The target, UPF0102 protein GX421_01690 from Bacteria: MSRSSALGKKGEEMAALLLVSKGFEIICKNYKTKHGEIDIICKKGSNLLFVEVKRRSTNIFGAPLESLPAKRVGRMADAAMMFLSENQEFQESQIQLALVGISNGKTCIVPVDCNI

The starting antibody Fv: VH: EVQLVESGAEVKKPGSSVKVSCKASGGTSNIYEFTWVRQAPGQGLEWVGGFLSILGFTNYAQKFQGRVTITADESTSTAYMELTSLTSEDTAVYYCARFDTSAEDNSNPWGQGTLVTVSS VL: DIQLTQSPSSLSASVGDRVTITCQASQDILFFLNWYQQKPGKAPNLLIYDATNLQTGVPSRFRGSGSGTDFTFTISSLQPEDIATYYCQQNLVVPFTFGQGTRLEIK

Predicted starting complex, target first:
């Protein structure tokens, strides 16, 4: 789902800065397909990370982030597969889906299990 | 190449506070992660807290929450860690470390350590 | 908090030996694992970042591998100057915890 609100846009910018601080290069923001979307796609060496930016949640830092709805995970995976089909240079990359959480001066990066 | 120099050793009484400084030199990036780690005598490494410069976020390990404050002064390239309500269990070497995302080639990104001794 | 468990806690080996140390995370940390060497009386020194990448200036006999929850650190041919304590650290989720350390001695 595309986020166009000022609050959502600020969260994506903060997430991108966090990823850059971890040494990632931002490849693409707001990648959308018919069936799914990715907020941020970034790489570091051979690692390619497909990121969903999670808005404020009371459970982001101690919560089971595995509670991300299966439909959302499926949409991320579909969009990730489309990106890989369109960008052959990443076919050999180590692929990971992740959530980046933003909450009042705190951030986290949490892996998302998927069948890619 | 970033070099970190910490303030000198301190001897403190229980209940007092200590403020350790860490001055960075040689680096030019404004994107870095700044960390404080301590090591009690004969013990392992313990993360105290950190500062993410680009976002201005400061995080602390829960056991130090409420007693520790990490700040930075960009004009002097110096970071500070202040720990209050000291007990003998706070006796440790306090290290600062800084990782610059634009360069991973600094062979010594840690300060030399500051011994803080808390004795009654 | 993410707990990191190193194995073994200590070991003795001879010059020229292959040394292996493992680090197991209590939850998936992707590749966000660093390995440090600490010699007595000195600050820790970064050897490996992001599980597998050798820090600049670090000898090629040091290697890291793994992802997810299981990580391995290897010294391919132990040298006398490798006497140290070795720590893993995760830097994915605050607090950025360390393993308990592995003390390495030369026989």
């Amino acid at each position: 789902m595309s986020r166009s609100s000022a609050l959502g846009k600020k969260g994506e910018e903060m997430a991108a800065l966090l990823l850059v601080s971890k040494g990632f290069e931002i490849i693409c923001k707001n990648y959308k397909t018919k069936h799914g979307e990715i907020d941020i796609i970034c790489k570091k060496g051979s690692n390619l990370l497909f990121v969903e930016v999670k808005r404020r949640s009371t459970n982001i830092f101690g919560a089971p982030l595995e509670s991300l709805p299966a439909k959302r995970v499926g949409r991320m995976a579909d969009a990730a597969m489309m990106f890989l089909s369109e960008n052959q240079e990443f076919q050999e990359s180590q692929i990971q889906l992740a959530l980046v959480g933003i909450s009042n001066g705190k951030t986290c990066i949490v892996p998302v299990d998927c069948n890619i | 190449e970033v070099q970190l120099v910490e303030s000198g050793a301190e001897v403190k009484k229980p209940g007092s506070s200590v403020k350790v400084s860490c001055k960075a030199s040689g680096g030019t990036s404004n994107i870095y992660e700044f960390t404080w780690v301590r090591q009690a005598p004969g013990q392992g490494l313990e993360w105290v807290g950190g500062f993410l410069s680009i976002l201005g976020f400061t995080n602390y390990a829960q056991k130090f929450q409420g007693r520790v404050t990490i700040t930075a002064d960009e004009s002097t390239s110096t970071a500070y860690m202040e720990l209050t309500s000291l007990t003998s269990e706070d006796t440790a070497v306090y290290y600062c470390a800084r990782f610059d995302t634009s360069a991973e080639d600094n062979s010594n990104p840690w300060g030399q350590g500051t011994l803080v001794t808390v004795s009654s | 908090d993410i707990q990191l468990t190193q194995s073994p806690s200590s070991l003795s080996a001879s010059v020229g030996d292959r040394v292996t140390i493992t680090c197991q995370a209590s939850q998936d940390i992707l590749f966000f694992l660093n390995w440090y060497q600490q010699k007595p009386g000195k600050a820790p020194n970064l050897l490996i970042y992001d599980a597998t990448n050798l820090q600049t200036g670090v000898p090629s006999r040091f290697r890291g591998s793994g992802s997810g929850t299981d990580f391995t650190f290897t010294i391919s041919s132990l040298q006398p100057e490798d006497i140290a304590t070795y720590y893993c650290q995760q830097n994915l989720v605050v607090p950025f915890t360390f393993g308990q350390g592995t003390r390495l001695e030369i026989k």

The site comprised a helical face (M14, L17, L18, V20, S21, K22), the adjoining G23 and F24, and strand and loop residues including K44, N47, Q96, G105 to I109, P111 and D113. Antibody residues are labelled heavy or light and numbered sequentially along each chain; unlabelled residues belong to the target. At the start, heavy CDR-H2 covered the hydrophobic side of the helix, light CDR-L1 lay across F24, Q96 and P111, and heavy E33 and light D50 formed salt bridges with K22 and K44, respectively.

All structures and changes in binding described here were computed, and none was measured. Each mutant was built on and compared with the template, meaning the best design up to that point.

Heavy I31N was predicted to destabilize the complex. The isoleucine in CDR-H1 had rested against V20 and S21, whereas the mutant could not be placed reliably on the target. Loss of a nonpolar contact may have mattered in this template, but no new contacts were available to support that reading.

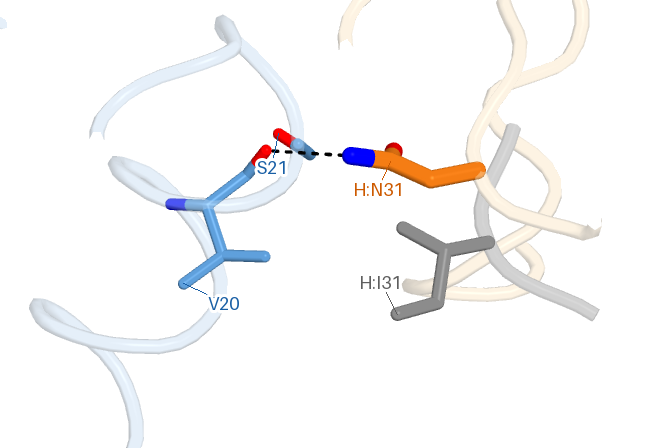
Heavy I31N beside target V20 and S21, with the old side chain in gray, the new one in orange and target residues in blue. In every panel, a dashed line is a polar contact in that particular model; the text goes by what most predictions agree on, which may be fewer bonds.

Light D28L came out ahead in the prediction. The aspartate in CDR-L1 had touched P111 while lying close to the like charge of D113. Leucine contacted both, probably relieving repulsion and offering the proline ring a better nonpolar partner. Light L92 also reached P111. This mutant became the template.

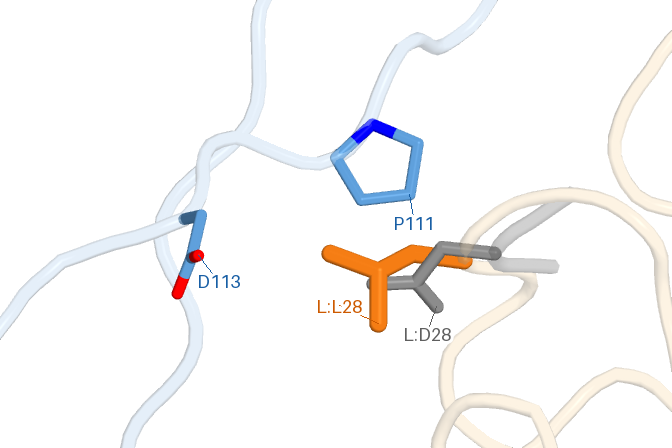
Light D28L with target P111 and D113.

The mutant combining heavy F57V, light I29R and light N91E was expected to be a much weaker binder. Heavy F57 had covered M14, G105 and T107, light N91 had made a backbone hydrogen bond to K22, and light I29 had no consistent target contact. No dependable binding geometry emerged. Shrinking the aromatic residue or introducing either charge could have been responsible, and the edits were dropped together.

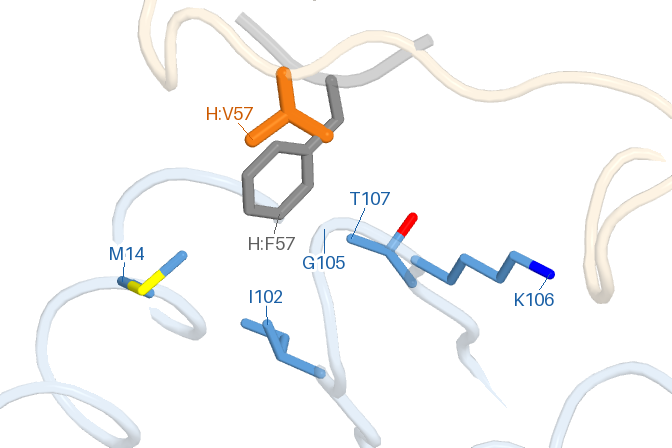
Heavy F57V with target M14, G105 and T107.

With light L30A, the modelled interface deteriorated. Alanine still touched Q96 and P111, as leucine had, but a methyl group presumably filled the space less well. Although some contacts appeared elsewhere, light L28 lost D113, light F31 lost K44 and heavy L55 lost M14.

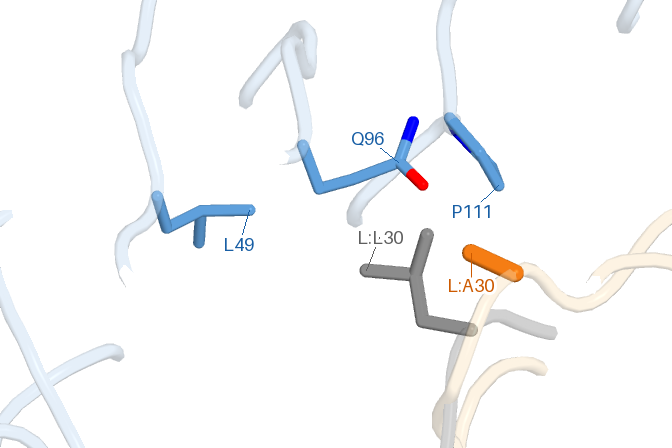
Light L30A near target L49, Q96 and P111.

Light L30Y fell far behind in the prediction. The leucine contacts with Q96 and P111 gave way to a complex too uncertain to interpret. Taken with the alanine result, this suggested a space suited to a medium aliphatic side chain, with little tolerance for a rigid ring. Leucine was retained.

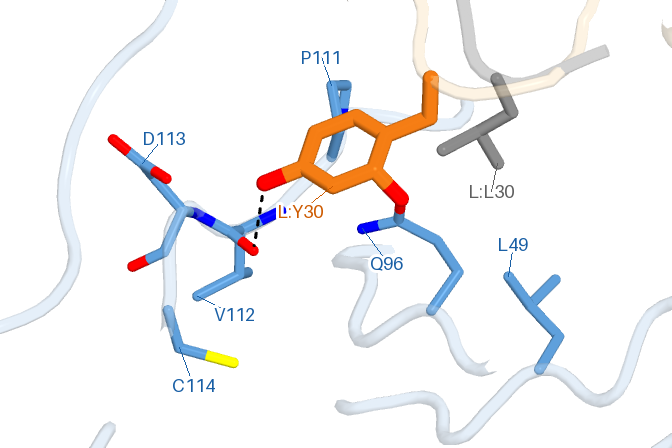
Light L30Y near target Q96, P111 and D113.

Together, heavy F57I, light L92F and light F96Y were predicted to destabilize the complex. Heavy I57 kept G105 but no longer reached M14 or T107. Light F92 met I109 and P111, just as leucine had, and light Y96 turned a marginal contact with K22 into a hydrogen bond. Meanwhile, K22 lost its salt bridge with heavy E33 and its contact with heavy T101. These losses may have outweighed the new bond, although no single edit could be blamed.

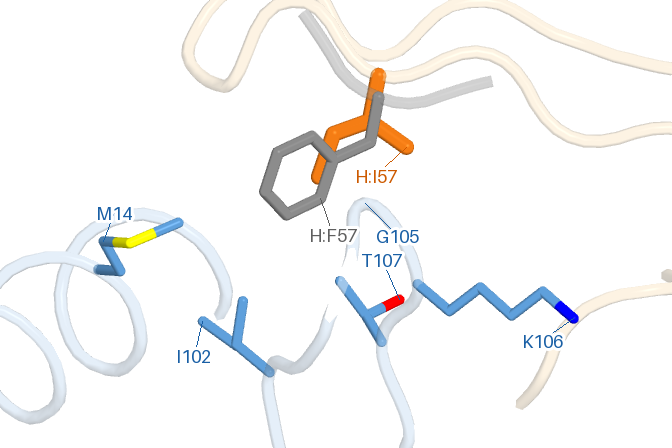
Heavy F57I with target M14, G105 and T107.

Light F96Y alone was predicted to stabilize the complex. Phenylalanine in CDR-L3 had only grazed K22, and the added hydroxyl supplied a hydrogen-bond partner for the lysine while preserving the ring. The backbone of light L92 also bonded to K22, and light V93 settled against C108 and I109. The preceding setback therefore probably arose from heavy F57I, light L92F or the combination. Light Y96 entered the template.

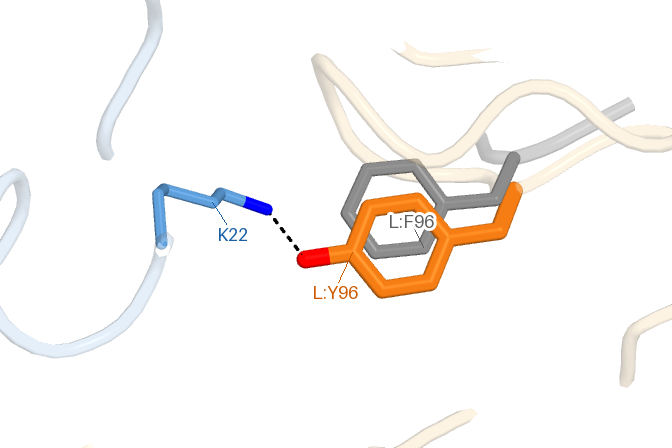
Light F96Y with target K22.

Heavy L55I was expected to give a weaker binder. Leucine in CDR-H2 had spanned M14, L17 and L18, but isoleucine missed L18. The light L92 backbone bond to K22 and the light V93 contact with C108 also disappeared. Branching nearer the backbone apparently fitted the helix less well in this template, despite equal size and similar hydrophobicity.

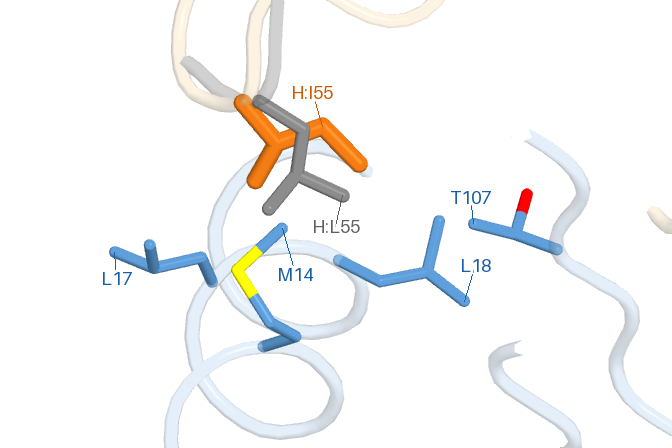
Heavy L55I against target M14, L17 and L18.

The modelled interface deteriorated sharply with heavy I54F. Isoleucine had touched only L17, whereas phenylalanine also reached L18 and S21; the light L92 backbone bond to K22 was lost. The wider contact did not account for so large a decline. One possibility was that the ring was too bulky to lie against the helix without disturbing the surrounding fit.

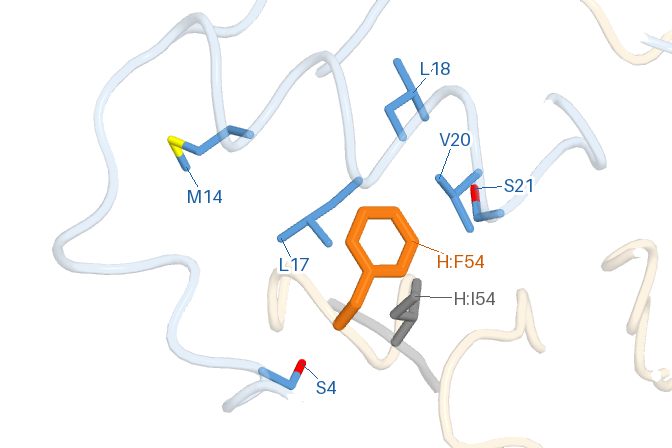
Heavy I54F against target L17, L18 and S21.

Heavy I54L left predicted binding essentially unchanged. Leucine kept L17 and added V20, while heavy L55 lost M14, light V93 lost C108 and the light L92 backbone bond to K22 again disappeared. Loss of that bond was thus unlikely to explain the phenylalanine result by itself. The position seemed to accept either aliphatic isomer, and the template stayed as it was.

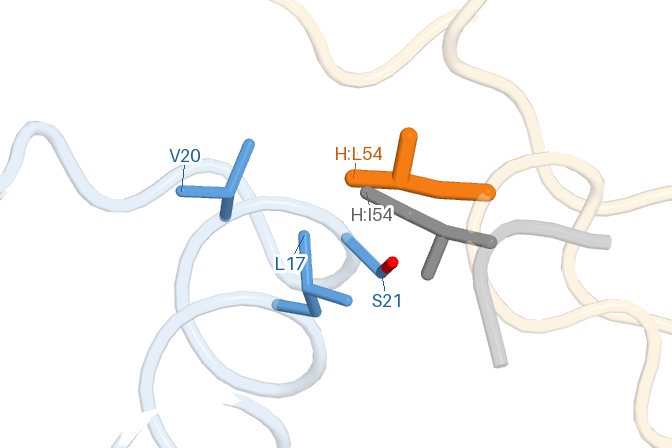
Heavy I54L against target L17 and V20.

Combining heavy I54L, heavy F57E and light V93N improved the modelled interface. Heavy L54 again touched L17 and V20. Heavy E57 gave up the ring's contacts with M14, I102 and G105, lay against K106 and hydrogen-bonded to both the backbone and side chain of T107. The heavy T58 backbone and heavy N59 gained hydrogen bonds to K106. Light N93 preserved the valine's contacts with C108 and I109 and added a bond to the I109 backbone.

Since heavy I54L had been neutral alone, the gain probably involved the polar edits, which could satisfy exposed backbone groups along this strand as hydrocarbon side chains could not. Their separate contributions were unresolved. All three edits were carried into the template.

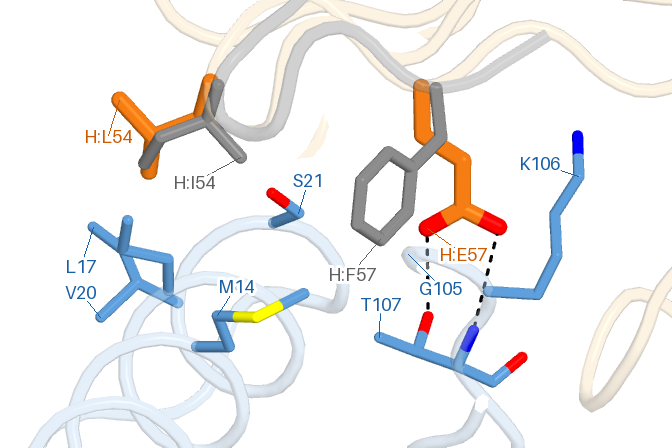
Heavy F57E and heavy I54L with target L17, V20, K106 and T107.

Heavy T101Y came out level with the template in the prediction. Threonine in CDR-H3 had touched S21 and K22 and hydrogen-bonded to the S21 backbone. Tyrosine gave up that bond but extended the contact to G23, plausibly an even exchange at the end of the helix. The edit was not kept.

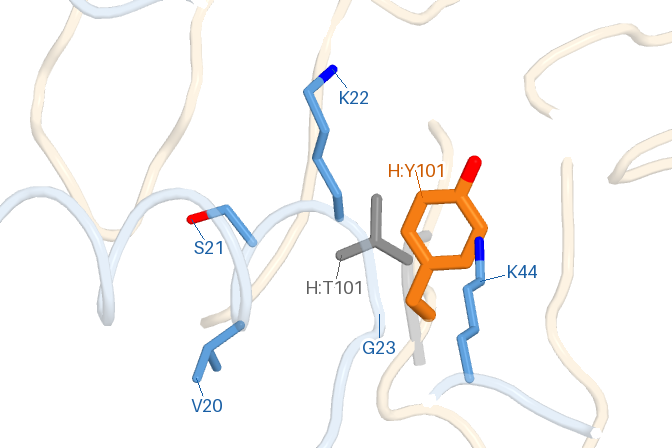
Heavy T101Y near target S21, K22 and G23.

Heavy I31N, made on the current template, was predicted neither to stabilize nor to destabilize the complex. By now the isoleucine only brushed V20 and S21, and asparagine formed a hydrogen bond to the V20 backbone. The contrast with the first mutant suggested that this position mattered less once other contacts had developed. The template kept isoleucine.

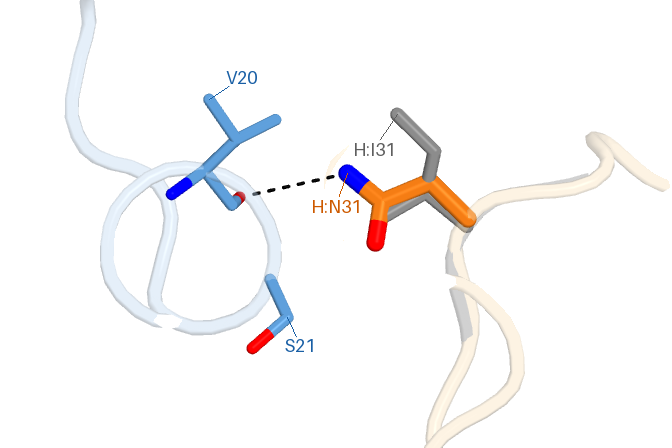
Heavy I31N beside target V20 and S21.

The mutant carrying heavy L52I, heavy L55I and heavy T101Y was expected to bind about as well as the template. Heavy I52 traded the leucine's contact with S21 for glancing ones with L18 and S21. Heavy I55 this time retained M14, L17 and L18, and heavy Y101 again exchanged the S21 backbone bond for contact with G23. The salt bridge between heavy E33 and K22 returned. The earlier cost of heavy L55I may have depended on its surroundings or been offset here. None of these edits was adopted.

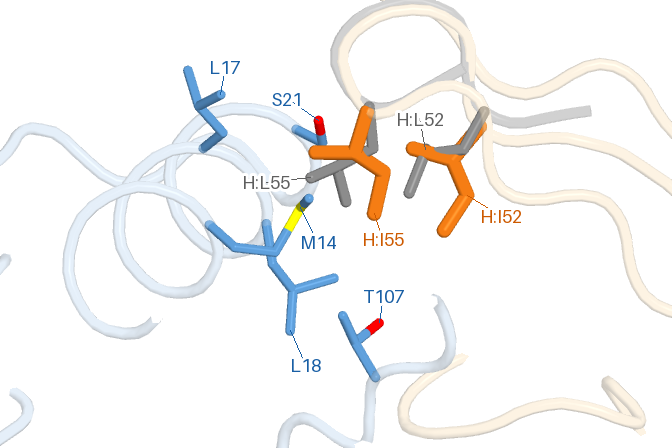
Heavy L55I and heavy L52I against target M14, L17, L18 and S21.

The best design overall carried heavy I54L and F57E with light D28L, V93N and F96Y. It was expected to be a much stronger binder than the starting Fv, and its interface was modelled with confidence.

The final sequence: VH: EVQLVESGAEVKKPGSSVKVSCKASGGTSNIYEFTWVRQAPGQGLEWVGGFLSLLGETNYAQKFQGRVTITADESTSTAYMELTSLTSEDTAVYYCARFDTSAEDNSNPWGQGTLVTVSS VL: DIQLTQSPSSLSASVGDRVTITCQASQLILFFLNWYQQKPGKAPNLLIYDATNLQTGVPSRFRGSGSGTDFTFTISSLQPEDIATYYCQQNLNVPYTFGQGTRLEIK

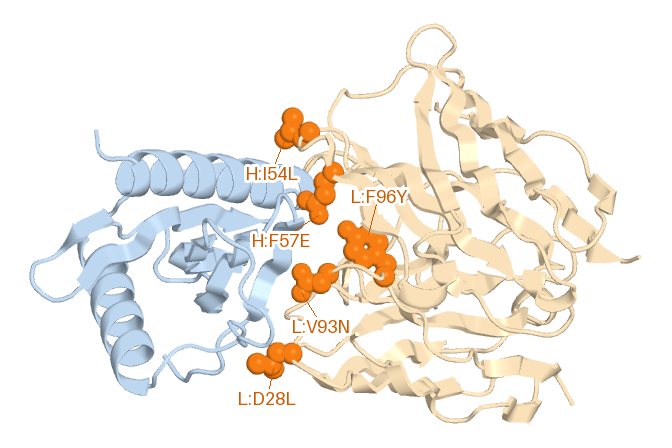
The final complex, with the target in pale blue, the antibody in pale orange and side chains that differ from the start as orange spheres.

On the helical face from M14 to V20, the predictions favored medium aliphatic side chains: leucine or isoleucine at heavy 54 and, most reliably, leucine at heavy 55. Around P111 they favored leucine at light 28 and 30, with light L92 alongside. K22 was best served by hydrogen-bond partners, with the light Y96 hydroxyl joining the backbones of light N91 and L92. Along K106 to I109, the preferred combination placed polar side chains at heavy 57 and light 93, where they could bond to the target backbone. Light F31 and F32 over F24, and light D50 opposite K44, persisted but were never varied, while heavy 31 and 101 tolerated alternatives in the final template.

The predictions disfavored an acidic residue beside D113, alanine or tyrosine at light 30, and phenylalanine at heavy 54. Smaller hydrophobic residues at heavy 57 and added charges at light 29 and 91 also appeared only in mutants predicted to bind more weakly, although their individual effects were never isolated.